User: What surface of the target does this antibody Fv cover? The target is a RelE/StbE family mRNA interferase toxin from the Terrabacteria group.

Target: MPSYRSFVFTDTFLDSYTSRDFSAADRARFKRALRLLDEDERHPSLRLHQLQGPLAGVWSVSASDVLRITFERLDGGRKLLGVCSRHYDR

Starting Fv: VH: QVQLVESGGGVVQPGRSLRLSCAASGFRLKMHFIHWVRQTTGKGLEWVAIITLVTDRKYYADSVKGRLTISRDNSKNTLYLQMNSLRVEDTALYYCARTNEGGDYDDIAFDIWGQGTMVTVSS VL: DIQMTQSPSTLSASVGDRVTITCRASQSIGSALAWYQQKPGKAPNLLIYKASTLQSGVPSRFSGSGSGTEFTLTISSLQPDDFATYYCQQSGGDFTFGQGTRVEIK

Folding the sequences together gives this model.
């Protein structure tokens, strides 16, 4: 099994990741995004950015045009995974 | 169907406390950003508070900092606003509101609102 | 702290009119601007987010434009259901709302 050095998984993240709202293909995209995030969070395809305003401190990465993973930063460079979500920008 | 329902409002004297509840149905509250927003005729709409999804970090408008506390009970699918040391200027209709799912988090808007619960602080 | 100023405060119009409401931010907010409609006794209803993106289920007669500090909501042909109060809201800093524009029947 691949080892993620920087992640802390949460019940909320796992519940969202396994939600029936996501297909097997969607989950493959999430996994690829997590691998990239663990290797190099500045990878351009991730489009890493903070949420706006009072939610600064919550970070977002793209797993596809519409798929997102949120996380928060912990001491020691670890990332506390938040939620998988689908966003419709049209 | 997705719904938010606020409760716990009432008429209280200055310096007293109230606890507001926001019950979510049709979705799991632990997976969505839900805010408290209040409305008065004098100041209009005013954002009040947010709690983050996994670390439970809490952020407040300066006008309520130190007096109001947001919290969440995921097992009850309910958000709370504990209101202490209430002042006349806290008189408002209090809404909970969900961050819209159409954006990319680089802007924040509110697509689902409850009906609001009225808090009146008067002597 | 970013102040949002709406104009006009009140607008009288007839069904079929083109209606324009302006919102100004005290500093640049990029495109982080939403528009809401509110009717008496009801919660705000999201119309537009990210300055120009129409919320699902909102009629196409509503449109938004602008970036930076000046933003416009346009109703291309006012309908009876559109008499309401409209608010802008920024999220480029903290979250602040305009004071509202009431659209009344002429």

Expert: It covers a hydrophobic patch around target L51, P54 and L55, strand residues including E72 and V83, a helix bearing T12 and D15, and the tail around H87. Numbering is sequential along each chain. All structures and binding outcomes here are computed, with nothing measured experimentally.

User: What does heavy-chain I50→F do?

Expert: It is expected to make a far weaker binder, so the start remains the current lead. Isoleucine rests against target L55, while the variant has no reliable docked arrangement. The ring may be too bulky there.

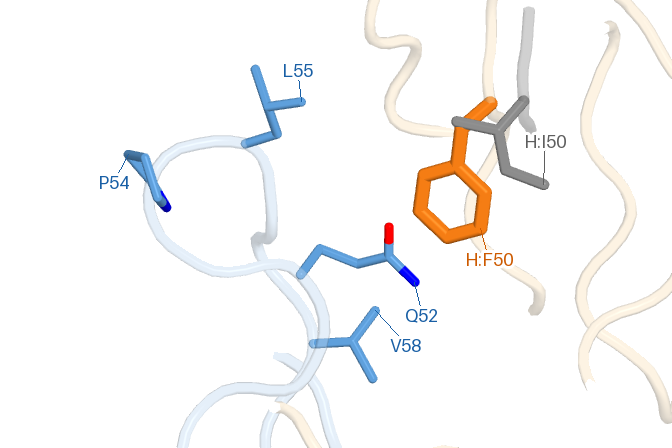
Heavy-chain I50→F near target P54 and L55, with the old side chain gray, the new orange and target residues blue. These views use one predicted model apiece and draw its polar contacts as dashes; the text goes by what most predictions agree on, which may be fewer bonds.

User: And heavy-chain T52→L with G103→R?

Expert: Predicted binding is about the same, and neither is kept. Leucine extends threonine's contact with target V58 to G57 and E72. Arginine loses glycine's backbone hydrogen bond to target H87, and heavy-chain R57 loses its salt bridge to E72. Gains and losses may cancel.

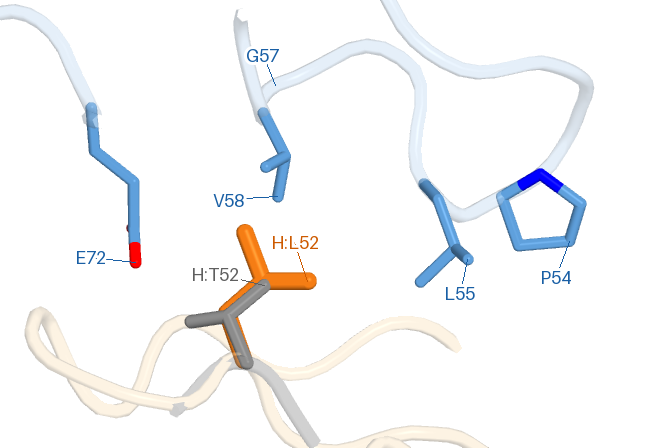
Heavy-chain T52→L beside target G57, V58 and E72.

User: What about heavy-chain Y105→A?

Expert: A weaker binder is expected, so tyrosine stays. It lies against target L51, S60, T70 and H87 and hydrogen-bonds to H87. Alanine presumably cannot fill that space, though the variant's placement is uncertain.

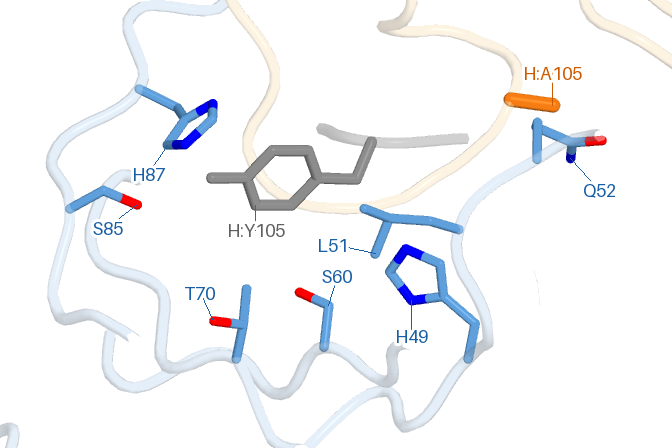
Heavy-chain Y105→A laid onto the earlier pose, near target L51, S60 and H87.

User: How does heavy-chain F33→Y with D107→P fare?

Expert: This variant is expected to be a weaker binder and is dropped. Phenylalanine contacts target L51 and L55, while aspartate only grazes Q52. With no dependable pose for the pair, neither the added hydroxyl nor the rigid proline can be singled out.

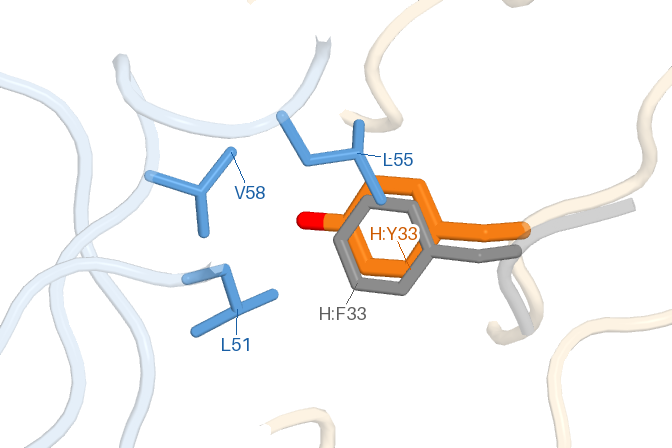
Heavy-chain F33→Y near target L51, L55 and V58.

User: And heavy-chain M31→L plus D56→E?

Expert: Expected binding hardly changes, so the current lead stands. Leucine keeps methionine's contact with target S16 but trades D15 and V83 for T12. Neither acidic side chain at heavy-chain 56 steadily engages the target.

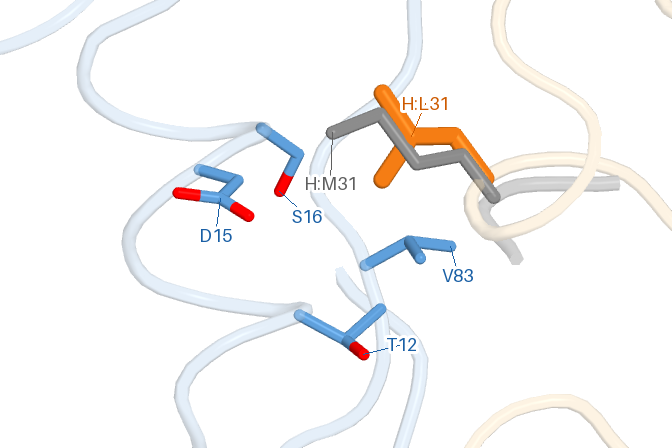
Heavy-chain M31→L near target T12, D15, S16 and V83.

User: What follows from heavy-chain N100→F?

Expert: It is expected to be a stronger binder and becomes the current lead. Neither side chain holds a steady target contact, so the effect may be indirect, through loop shape. Elsewhere, heavy-chain E101 now leans on target H87, light-chain F95 meets Q52, and light-chain G93 forms a backbone hydrogen bond with G53.

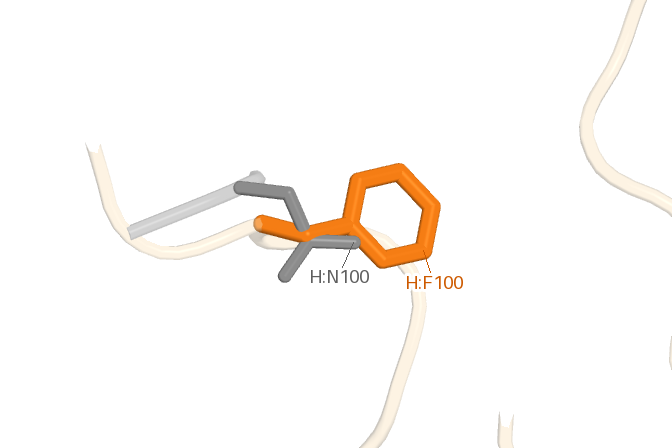
Heavy-chain N100→F, with no target residue close enough to draw.

User: What about heavy-chain G102→Q with G103→D?

Expert: The prediction is a far weaker binder, and both glycines stay. They sit by the target's tail, with the G103 backbone bonding to target H87. The variant cannot be placed reliably. Crowding, lost flexibility or repulsion from target D89 could each contribute.

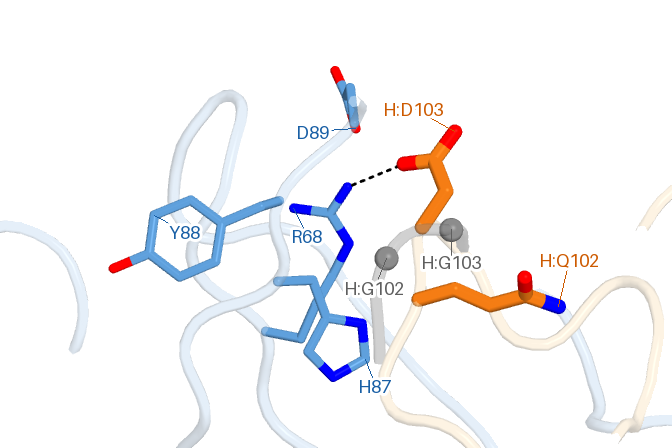
Heavy-chain G102→Q and G103→D near target H87, Y88 and D89.

User: And light-chain Q55→H?

Expert: This step is expected to give a stronger binder and is carried forward. Glutamine has no lasting target contact, whereas histidine hydrogen-bonds to target D89, plausibly helping hold the tail.

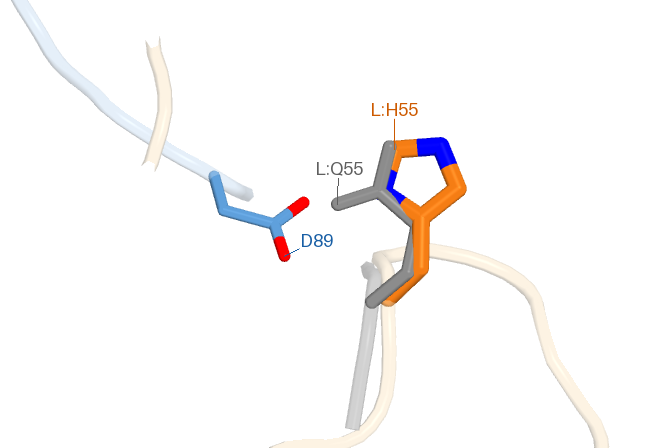
Light-chain Q55→H beside target D89.

User: What happens with heavy-chain E101→L and light-chain F95→Y?

Expert: Together they are expected to make a stronger binder, and both join the current lead. Leucine still touches target H87, without glutamate's backbone bonds to H87 and Y88. Tyrosine preserves the ring contacts with target Q52 and P54 and adds a hydrogen bond to the Q52 backbone. Nearby, heavy-chain F100 gains contact with target Y88, while heavy-chain D104 loses its salt bridge to R68. Neither replacement can be credited alone.

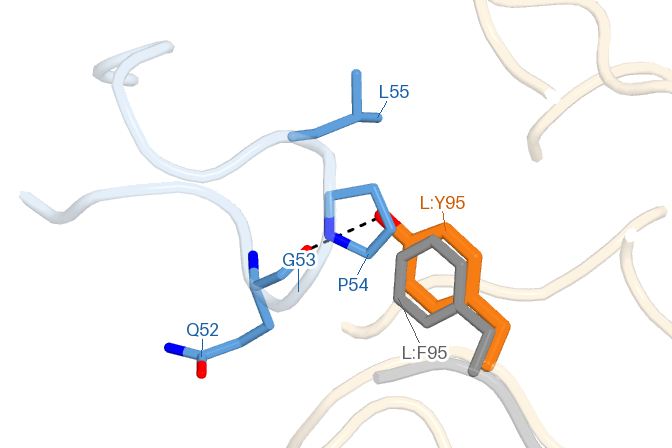
Light-chain F95→Y near target Q52 and P54.

User: How about heavy-chain M31→Y?

Expert: Binding is predicted to be similar, so methionine stays. Tyrosine adds target T12 and V83 to the contacts with D15 and S16, while heavy-chain K30 loses its packing against D15. Considering leucine too, this position appears tolerant.

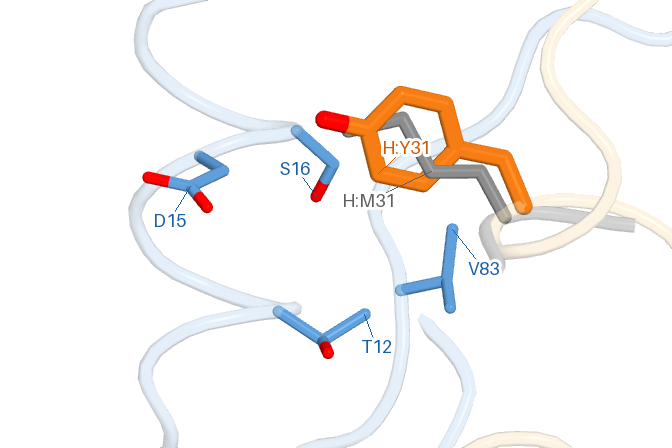
Heavy-chain M31→Y near target T12, D15, S16 and V83.

User: And heavy-chain L53→P?

Expert: That is expected to be a weaker binder and is set aside. Both residues touch target V83, so this contact doesn't explain it. Proline may distort the loop, and light-chain Y95 also loses its bond to the target Q52 backbone.

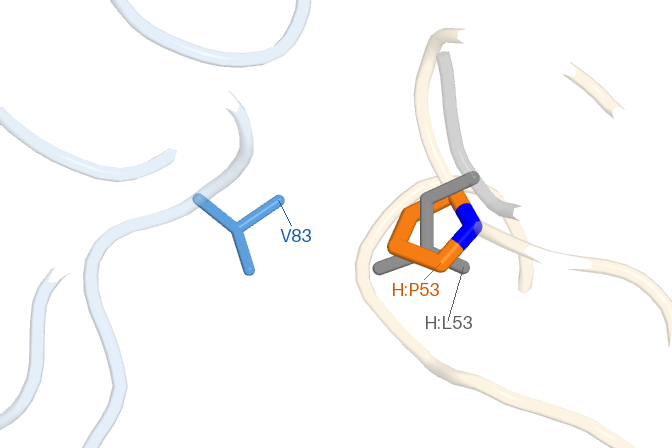
Heavy-chain L53→P beside target V83.

User: What does heavy-chain F33→A do?

Expert: A far weaker binder is expected, leaving the current lead unchanged. The ring nestles among target L51, L55 and V58, whereas alanine makes no steady contact. New contacts elsewhere apparently cannot replace that hydrophobic packing.

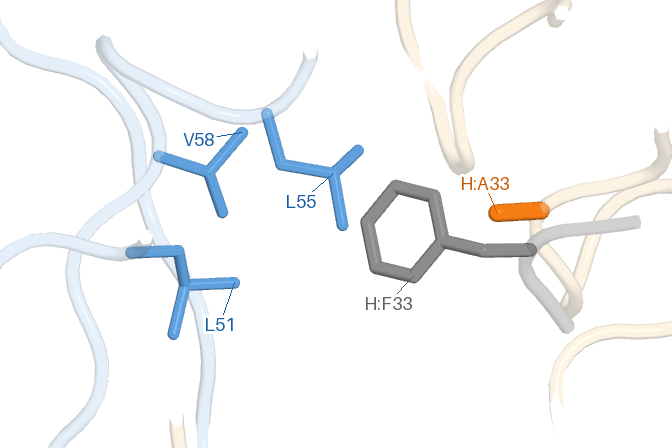
Heavy-chain F33→A facing target L51, L55 and V58.

User: And heavy-chain D106→F?

Expert: It is expected to be a far weaker binder, so aspartate stays. In the current lead, aspartate hydrogen-bonds to target H49 and S60, touches H49 and L51, and forms a salt bridge with R68. Phenylalanine retains only packing against H49, suggesting that this polar site favors a carboxylate.

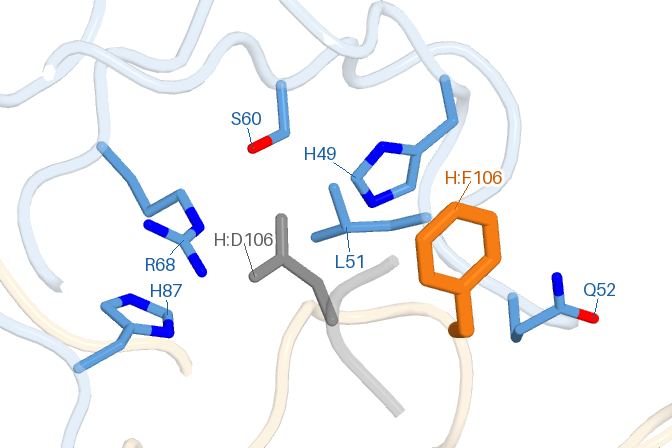
Heavy-chain D106→F near target H49, S60 and R68.

User: What about heavy-chain V54→N with F100→Y?

Expert: The pair is predicted to give a weaker binder and is not kept. Valine fits against target T10, T12, L80 and G82, while asparagine contacts only T10, albeit with a hydrogen bond. Either ring at heavy-chain 100 meets target Y88. Lost valine packing is a plausible cause, but this step doesn't isolate it.

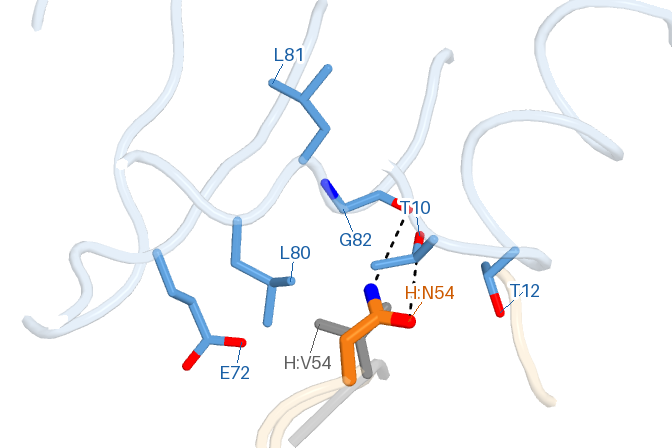
Heavy-chain V54→N near target T10, T12, L80 and G82.

User: And light-chain D94→A?

Expert: Expected binding is essentially unchanged, and aspartate remains. Both residues merely brush target G53 and P54, so the side chain probably matters little.

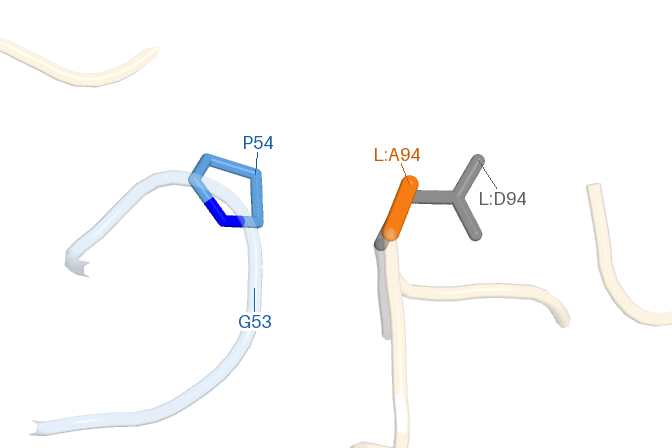
Light-chain D94→A near target G53 and P54.

User: Which design comes out best, and what does this target want?

Expert: The best carries heavy-chain N100→F and E101→L with light-chain Q55→H and F95→Y. It is expected to be a far stronger binder than the start, and its interface is confidently modelled.

Final Fv: VH: QVQLVESGGGVVQPGRSLRLSCAASGFRLKMHFIHWVRQTTGKGLEWVAIITLVTDRKYYADSVKGRLTISRDNSKNTLYLQMNSLRVEDTALYYCARTFLGGDYDDIAFDIWGQGTMVTVSS VL: DIQMTQSPSTLSASVGDRVTITCRASQSIGSALAWYQQKPGKAPNLLIYKASTLHSGVPSRFSGSGSGTEFTLTISSLQPDDFATYYCQQSGGDYTFGQGTRVEIK

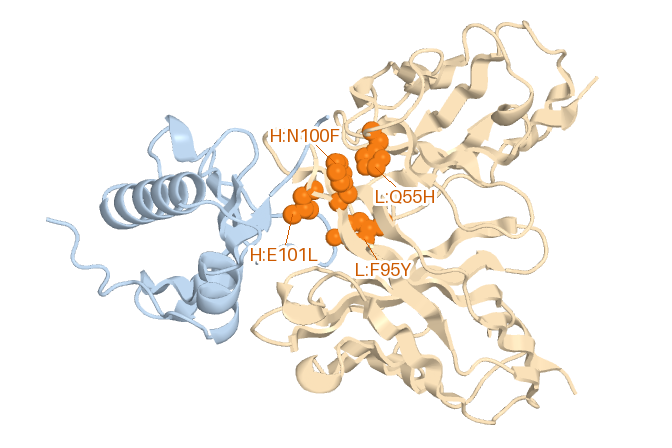
The whole final complex, target pale blue and binder pale orange, with side chains that differ from the start as orange spheres.

The predictions favor hydrophobic packing around target L55, supplied by heavy-chain F33 and I50, and an aspartate at heavy-chain 106 facing target H49, S60 and R68. They also favor heavy-chain F100 and Y105, and heavy-chain L101 together with light-chain Y95. Light-chain H55 is favored too, although its bond to target D89 is not among the final contacts. Heavy-chain 31 and light-chain 94 appear more permissive.

On the heavy chain, the predictions argue against alanine at 33 or 105, phenylalanine at 50 or 106, and proline at 53. Paired replacements suggest, less firmly, keeping a small hydrophobic side chain at 54 and avoiding glutamine and aspartate together in place of the glycines at 102 and 103.